# Substitutions in a minibinder against a bacterial FkbM family methyltransferase

Target, a bacterial FkbM family methyltransferase: MSLLRTKVPFFSRWPEQVELDGVKVPLKNSPLDPKTRRRLMRGSYELAECDLVRHFIKPGEQILELGASVGIVTCFLSRQAGPTGRLVCVEADARLKVPFEAQLALNGVRAVWVNALCCPLWQDQVPARIAQQSFQQSEQTLSGRAVAGPTSGQSPPWLTALAICQQTNLEPSALVMDIEGTEAVWSEYPPNLPDSIGLVIAEFHPRLMGSKVAGRAVQAILEKGFVVSALHGTVLAFERR

Starting binder: MVRIKFKTGSLTLTAYRLVEVSRSDIRYRIEANGEILADMYLEDNIFFIRFPEGSESLSIQDFIEVLFELQEKLK

Folding the sequences together gives this model.
């Protein structure tokens, strides 16, 4: 008897979707790596942002999300912000647009999607030093081999947070970001957060930038009149005093 | 009273678990160098933080390292 007739590769048997705390997440047609998909399927996947989002995002928030990825956190943001809220979501990888849209559609979520490398500063221009350094760092970190990803796809423009907000006509009340080390720009340049932002939820990456740089990045937010109200892991919630 | 002692950099920290907590609302008082540094509350996997007025003596960098270390020790 041939065993080849009865075998199907494990990855071809992904369920269509799973549920993560009431948010539906595609698995079968997901761009997520198999390890992450297995964690979702087993119920052992955790998103530190989701716990903070549940507590701090209020109905009606006007949200700028930096590093939207496949849109899982976006769905949690939409649930908390409700029908009077608004989301502008920024993602550097243009290949994630279709998965992002599928993720949002599965959950009845609407958001504005922007393909850009976002410099999280409220100023007119991206500093030249940041544009060069941040691009090289992204290439080195993606898929463990960012070089392969960016060289095979189009690189989006650099935009400042100010430019994105102007382009989308957003007056943000909350900033939510996970930009894999680009938050280090706050250690060198003032973020100049507008007065309308009363809440920042940000993941910091001390393993990528070092504890000294991460600490200075946090200090830049505190100097704008915020306090650290809560944290989960390396994700901090800041509220304006 | 449950007492947890640990080090970060050159500092020795002591965390006291307060007995008034429910199962999902655990409270800690954190001391450094004999002074109260913060009160922390673990609720729904989130550490909420309260800073006593005028008690902060650490650099911001050291403070952030303390916060990350505390989460590992208080889990």
């Amino acid at each position: 008897m041939s065993l080849l007739r009865t075998k199907v590769p494990f990855f071809s048997r992904w369920p269509e979707q799973v549920e993560l705390d009431g948010v539906k997440v595609p698995l079968k047609n997901s761009p997520l790596d198999p390890k992450t998909r297995r964690r979702l399927m087993r119920g052992s996947y955790e998103l530190a942002e989701c716990d903070l989002v549940r507590h701090f995002i209020k109905p009606g928030e006007q949200i700028l999300e930096l590093g939207a990825s496949v849109g899982i956190v976006t769905c949690f943001l939409s649930r908390q912000a409700g029908p009077t809220g608004r989301l502008v979501c920024v993602e550097a990888d243009a290949r994630l647009k279709v998965p992002f849209e599928a993720q949002l559609a599965l959950n009845g979520v609407r958001a504005v999607w922007v393909n850009a490398l976002c410099c999280p500063l409220w100023q007119d221009q991206v500093p030249a030093r940041i544009a060069q350094q941040s691009f090289q760092q992204s290439e080195q970190t993606l898929s463990g081999r960012a070089v392969a990803g960016p060289t095979s796809g189009q690189s989006p423009p650099w935009l400042t947070a100010l430019a994105i907000c102007q382009q989308t006509n957003l007056e943000p009340s909350a900033l939510v970001m996970d930009i894999e080390g680009t938050e280090a720009v706050w250690s060198e340049y003032p973020p100049n957060l507008p007065d309308s932002i009363g809440l920042v939820i940000a993941e910091f990456h001390p393993r990528l930038m070092g504890s000294k740089v991460a600490g200075r990045a946090v200090q830049a937010i505190l100097e704008k009149g915020f306090v650290v109200s809560a944290l989960h892991g390396t994700v901090l919630a800041f509220e304006r005093r | 009273m449950v007492r947890i002692k640990f080090k970060t950099g050159s500092l020795t920290l002591t965390a006291y678990r307060l007995v008034e907590v429910s199962r999902s609302d655990i409270r800690y008082r954190i001391e450094a160098n004999g002074e109260i540094l913060a009160d922390m509350y673990l609720e729904d996997n989130i550490f909420f933080i309260r800073f006593p007025e005028g008690s902060e003596s650490l650099s911001i960098q050291d403070f952030i390292e303390v916060l990350f270390e505390l989460q590992e020790k208080l889990k």

All structures and effects on binding here are computational predictions, not measurements.

## I46→L/F47→N/F68→L/Q71→A

Problem: Binder I46 touches target D51, L52 and H55, while F47, F68 and Q71 together cover target L231, G233, T234 and L236. What does I46→L/F47→N/F68→L/Q71→A do?

Solution: It is expected to reduce affinity, so the starting design stays. L46 and N47 keep their contacts, but L68 trades target T234 for A214, and A71 loses a hydrogen bond to the target G233 backbone. The smaller helix side chains may be responsible, though none is isolated here.

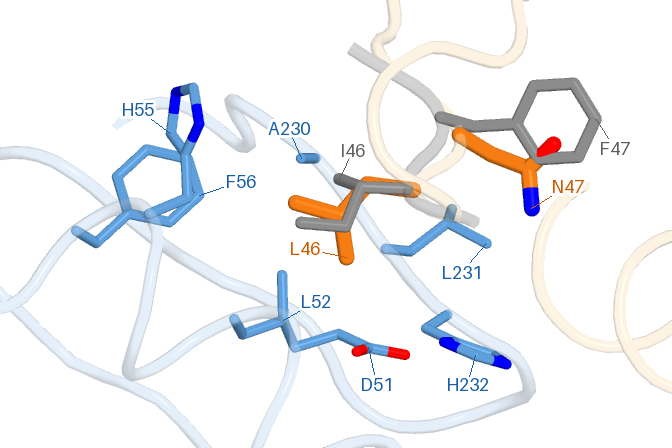
I46→L/F47→N near target D51, L52, H55 and L231, with old side chains gray, new ones orange and target residues blue. Throughout, dashed lines are the polar contacts of just the one model drawn; the description keeps to bonds found in a majority of the models.

## Q61→Y

Problem: Q61, on the binder's helix, rests against target K212. How does Q61→Y fare?

Solution: Affinity is expected to stay about the same, and the substitution is dropped. Y61 meets target Q219 instead, while binder I60 loses that contact, perhaps an even exchange.

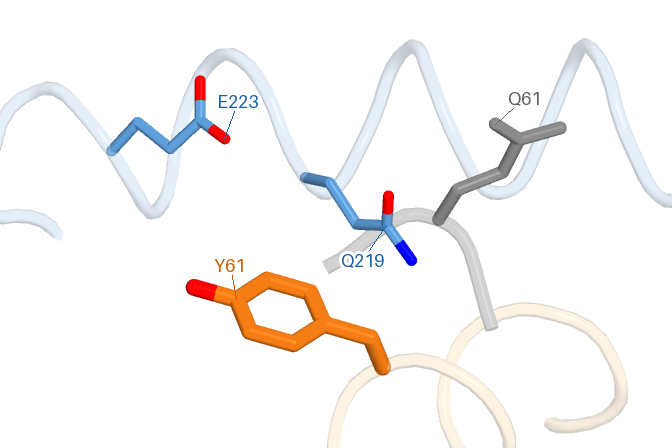
Q61→Y near target Q219 and E223, with the old binder overlaid on the new pose.

## I46→S

Problem: I46, on the binder's fifth strand, lies against target helix residues D51, L52 and H55. What follows from I46→S?

Solution: This variant is expected to reduce affinity and is set aside. The binder shifts, and S46 hydrogen-bonds to target H232 instead. A small polar group probably cannot replace isoleucine's nonpolar packing against the helix.

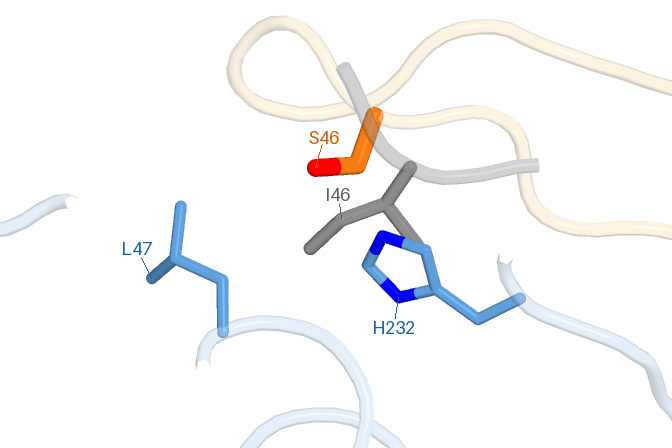
I46→S near target L47 and H232, with the old binder overlaid on the new pose.

## F48→I/F51→H/L67→N/F68→Q

Problem: Binder F48 contacts target H55, F56 and A230, and loop residue F51 grazes target V228. Binder L67 meets target L231, and F68 meets target T234 and L236. What happens with F48→I/F51→H/L67→N/F68→Q?

Solution: The combination is expected to reduce affinity sharply and is discarded. No reliable bound arrangement emerges. Replacing three phenylalanines and a leucine plausibly removes too much hydrophobic surface.

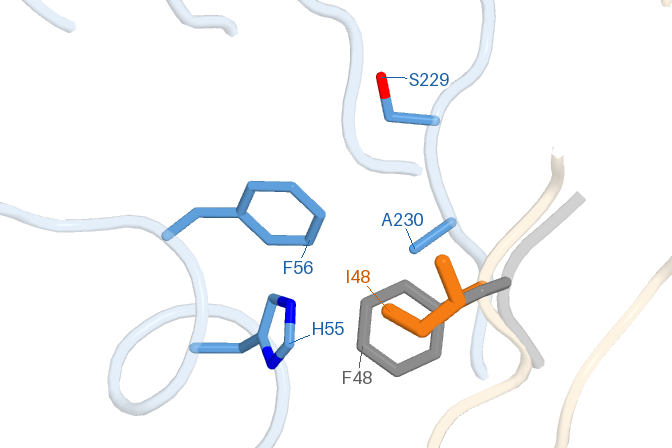
F48→I beside target H55, F56, S229 and A230.

## F47→L/I49→L/Q61→N/E65→K

Problem: Binder F47 and I49 form backbone hydrogen bonds with target strand residues L231 and S229, while Q61 and E65 touch target K212 and S211. How does F47→L/I49→L/Q61→N/E65→K compare?

Solution: A large reduction in affinity is expected, so nothing carries forward. The binder cannot be placed with confidence. Altered strand packing or the charge reversal at binder position 65 could contribute.

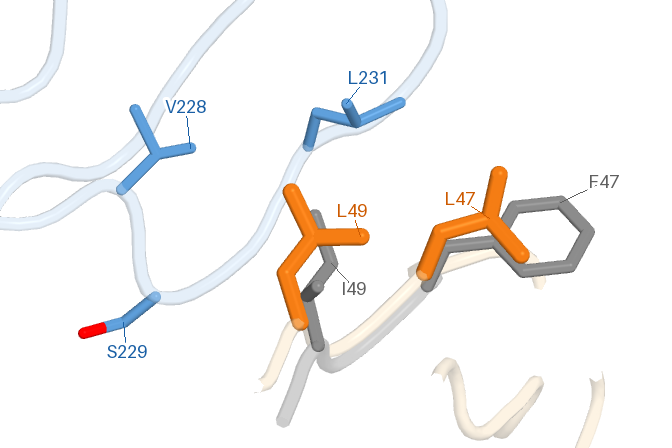
F47→L/I49→L beside target V228, S229 and L231.

## N45→D/F47→L/I60→V/I64→L

Problem: Binder loop residue N45 contacts target D51 and H232, and F47 pairs with target L231. Binder I60 touches target Q219 and L222, and I64 touches target V218. What does N45→D/F47→L/I60→V/I64→L do?

Solution: It is expected to reduce affinity, and the starting design remains. L47 and L64 preserve their contacts, but V60 only brushes its partners, and D45 loses target D51 and a backbone hydrogen bond to target H232. Repulsion between the two aspartates is one possible cause.

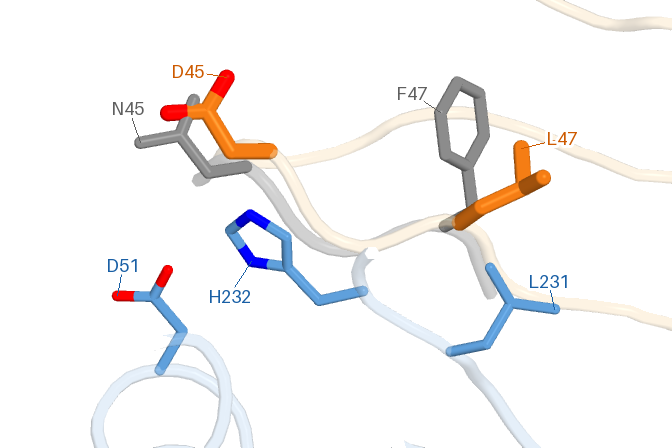
N45→D/F47→L near target D51, L231 and H232.

## I46→E/E65→G/F68→S/Q71→R

Problem: Binder I46 sits against target D51, L52 and H55. Along the binder's helix, E65, F68 and Q71 reach target S211, L231, G233, T234 and L236. What comes of I46→E/E65→G/F68→S/Q71→R?

Solution: These substitutions are expected to reduce affinity greatly and are dropped. No dependable complex is predicted. Likely contributors include an acid beside target D51, a helix-loosening glycine and the missing aromatic ring.

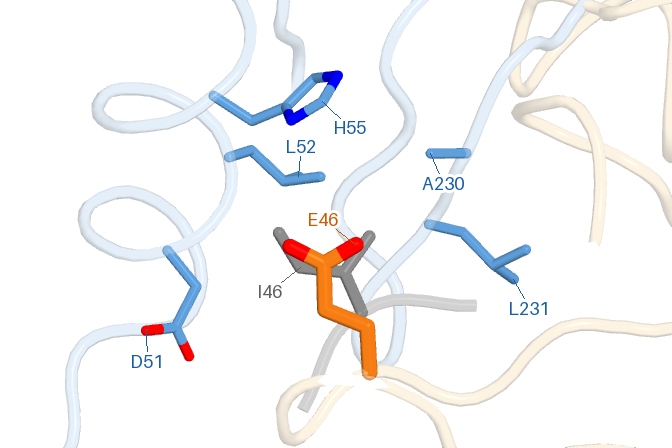
I46→E near target D51, L52 and H55, with the variant overlaid on the earlier pose.

## F48→T

Problem: Binder strand residue F48 nestles among target H55, F56 and A230. What is the effect of F48→T alone?

Solution: Expected affinity falls steeply, so F48 stays. The binder's placement becomes uncertain, suggesting that threonine is too small and polar to bridge the target's helix and strand.

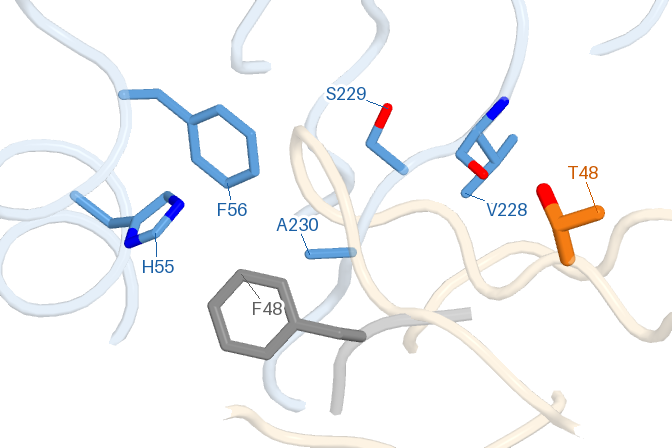
F48→T near target H55, F56 and A230, with the variant overlaid on the earlier pose.

## F68→I

Problem: Binder F68 leans on target T234 and L236. How does F68→I fare?

Solution: The substitution is expected to reduce affinity and is not kept. I68 still touches target T234 but loses L236. Hydrophobicity alone seems insufficient without the ring's reach.

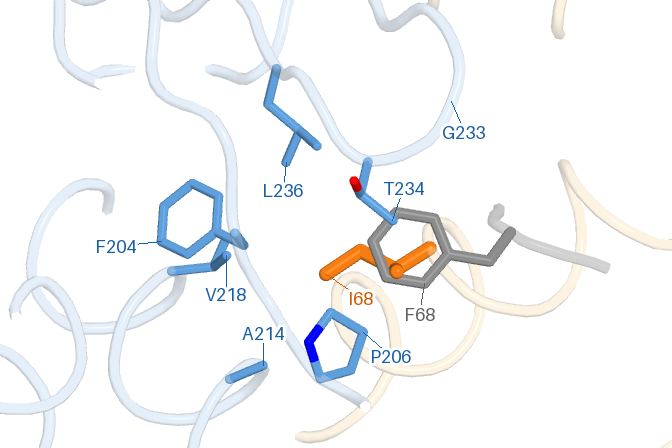
F68→I among target F204, P206, T234 and L236.

## Q71→D

Problem: Binder helix residue Q71 touches target L231 and hydrogen-bonds to the target G233 backbone. What does Q71→D do?

Solution: It is expected to enhance affinity, and this variant becomes the best design so far. D71 keeps the hydrogen bond and trades target L231 for H232, while binder F68 gains target V218. A short, negatively charged side chain may suit the histidine and backbone of this target loop.

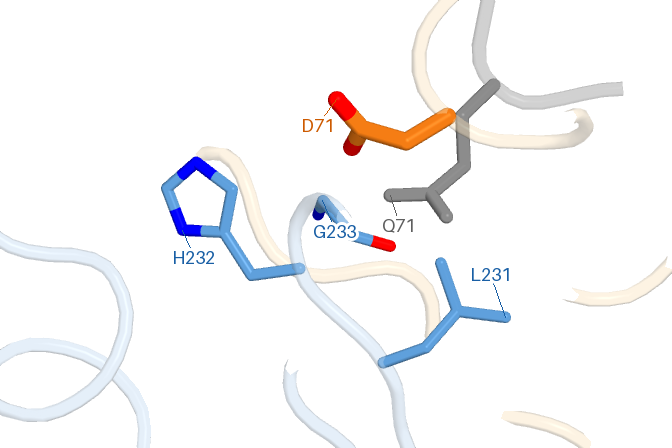
Q71→D beside target L231, H232 and G233.

## E35→K/F47→H/Q61→E/K75→R

Problem: In the D71 binder, E35 has no steady target contact, F47 pairs with target L231, Q61 now touches target Q219, and K75 skims target H232. What follows from E35→K/F47→H/Q61→E/K75→R?

Solution: Together they are expected to enhance affinity, and all four join the best design so far. The binder shifts, with E61 meeting target K212, R75 resting on target H232, and I60 gaining target G215 and R216. H47 retains the backbone hydrogen bond but not the packing, and K35 stays off the interface. Attraction between binder E61 and target K212 may help, but no single substitution can be credited.

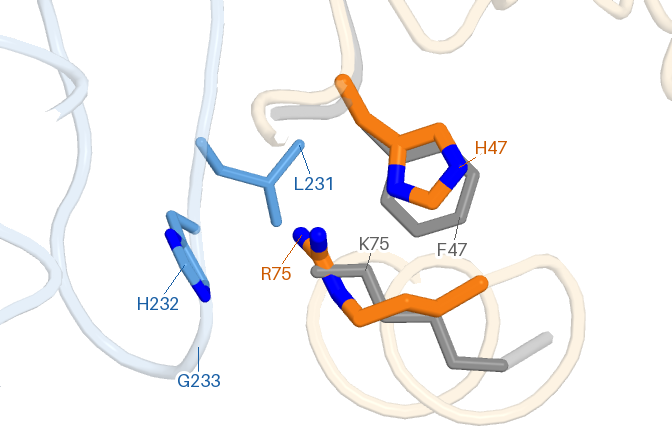
F47→H/K75→R near target L231, H232 and G233.

## I30→L/I49→L/E65→D/D71→E

Problem: Binder I30 lacks a steady target contact, I49 meets target V228 and S229, E65 hydrogen-bonds to target S211, and D71 engages target L231, H232 and G233. How does I30→L/I49→L/E65→D/D71→E compare?

Solution: Though chemically conservative, the set is expected to reduce affinity strongly and is discarded. The hydrogen bonds at these positions survive, while binder N45, I60 and F63 lose packing against target D51, R216 and V218, respectively. Changed side-chain shapes may disturb the wider fit, but the local contacts do not explain so large an effect.

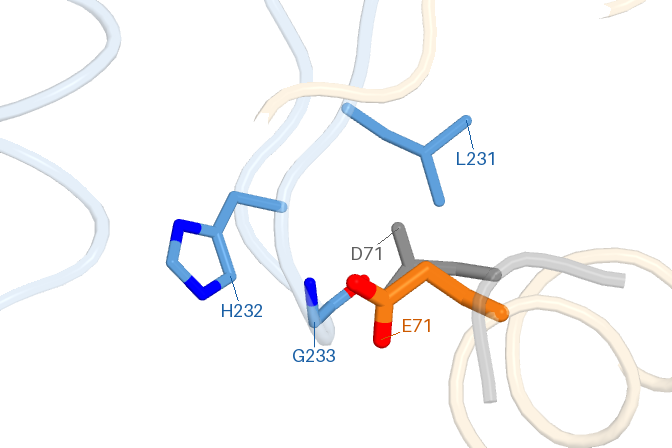
D71→E beside target L231, H232 and G233.

## F63→D

Problem: Binder helix residue F63 covers target V218, L222 and V228. What happens with F63→D?

Solution: Reduced affinity is expected, so F63 stays. D63 makes no lasting target contact, probably because a short, charged group is a poor match for this nonpolar patch.

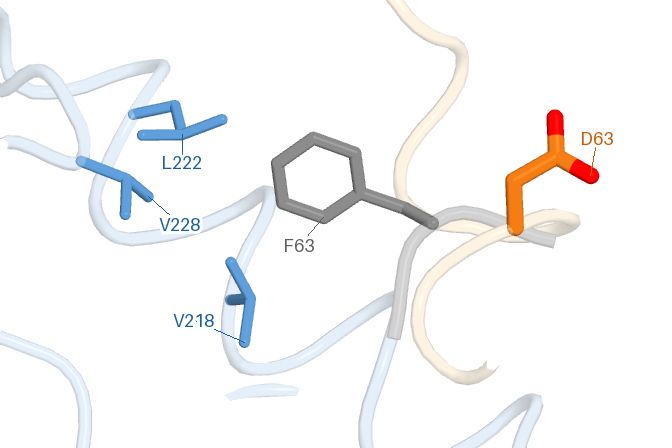
F63→D near target V218, L222 and V228.

## L70→I

Problem: Binder helix residue L70 has no steady contact with the target. What does L70→I do?

Solution: This variant is expected to reduce affinity and is dropped. I70 also stays off the target, yet contacts move elsewhere, with binder I49 trading target V228 for L231 and binder F63 losing target V218. Isoleucine branches near the backbone and may perturb the helix, though the cause is unclear.

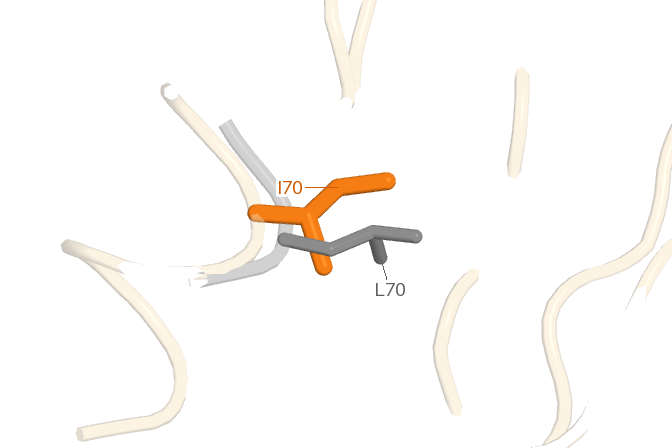
L70→I, with no target residue near enough to draw.

## F48→S

Problem: Binder F48 still contacts target H55, F56 and A230. How does F48→S fare in the best design so far?

Solution: It is expected to reduce affinity severely and is rejected. As with threonine, no convincing bound position is found, which suggests that the interface depends on the ring's bulk.

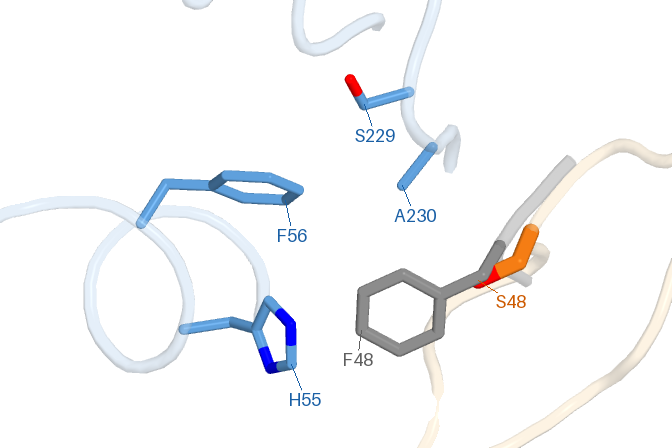
F48→S beside target H55, F56, S229 and A230.

## D71→N

Problem: Binder D71 touches target L231 and H232 and hydrogen-bonds to the target G233 backbone. What is the effect of D71→N?

Solution: The substitution is expected to reduce affinity greatly, so D71 stays. N71 keeps the hydrogen bond but loses target H232, and binder I60 loses target G215 and R216. Since asparagine is similar in size but neutral, the negative charge probably matters.

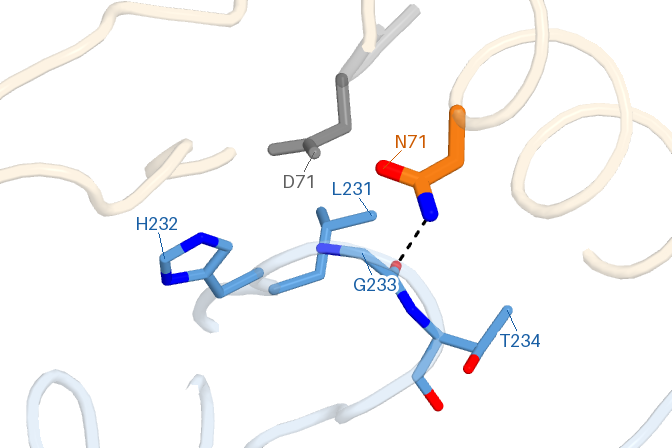
D71→N beside target L231, H232, G233 and T234.

## The final design and what the predictions favor

The best design overall carries E35→K/F47→H/Q61→E/Q71→D/K75→R, which together are expected to enhance affinity greatly over the start.

Final binder: MVRIKFKTGSLTLTAYRLVEVSRSDIRYRIEANGKILADMYLEDNIHFIRFPEGSESLSIEDFIEVLFELDEKLR

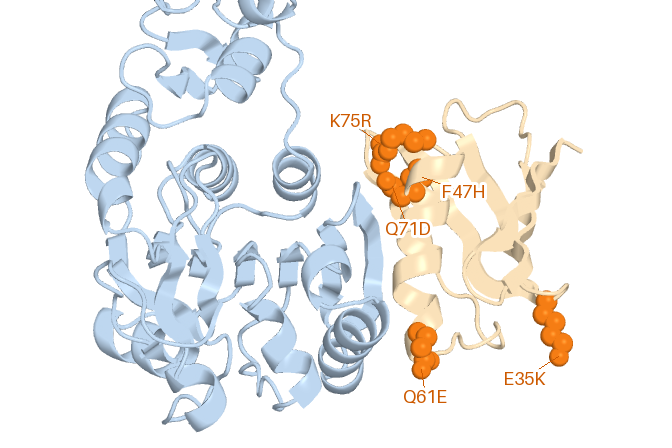
The final complex, with the target pale blue, the binder pale orange and side chains that differ from the start as orange spheres.

The predictions favor a binder strand whose backbone at positions 47 and 49 pairs with target L231 and S229. That strand does best with nonpolar I46 against target D51, L52 and H55 and, above all, aromatic F48 against target H55, F56 and A230.

On the binder's helix, they favor phenylalanine at 63 for target V218, L222 and V228, phenylalanine at 68 to reach target L236, and aspartate at 71 beside target H232 and G233. Binder K35, H47, E61 and R75 are supported only as a group.

They argue against small polar residues at binder positions 46 and 48, aspartate at 63, smaller side chains at 68, isoleucine at 70 and a neutral amide at 71.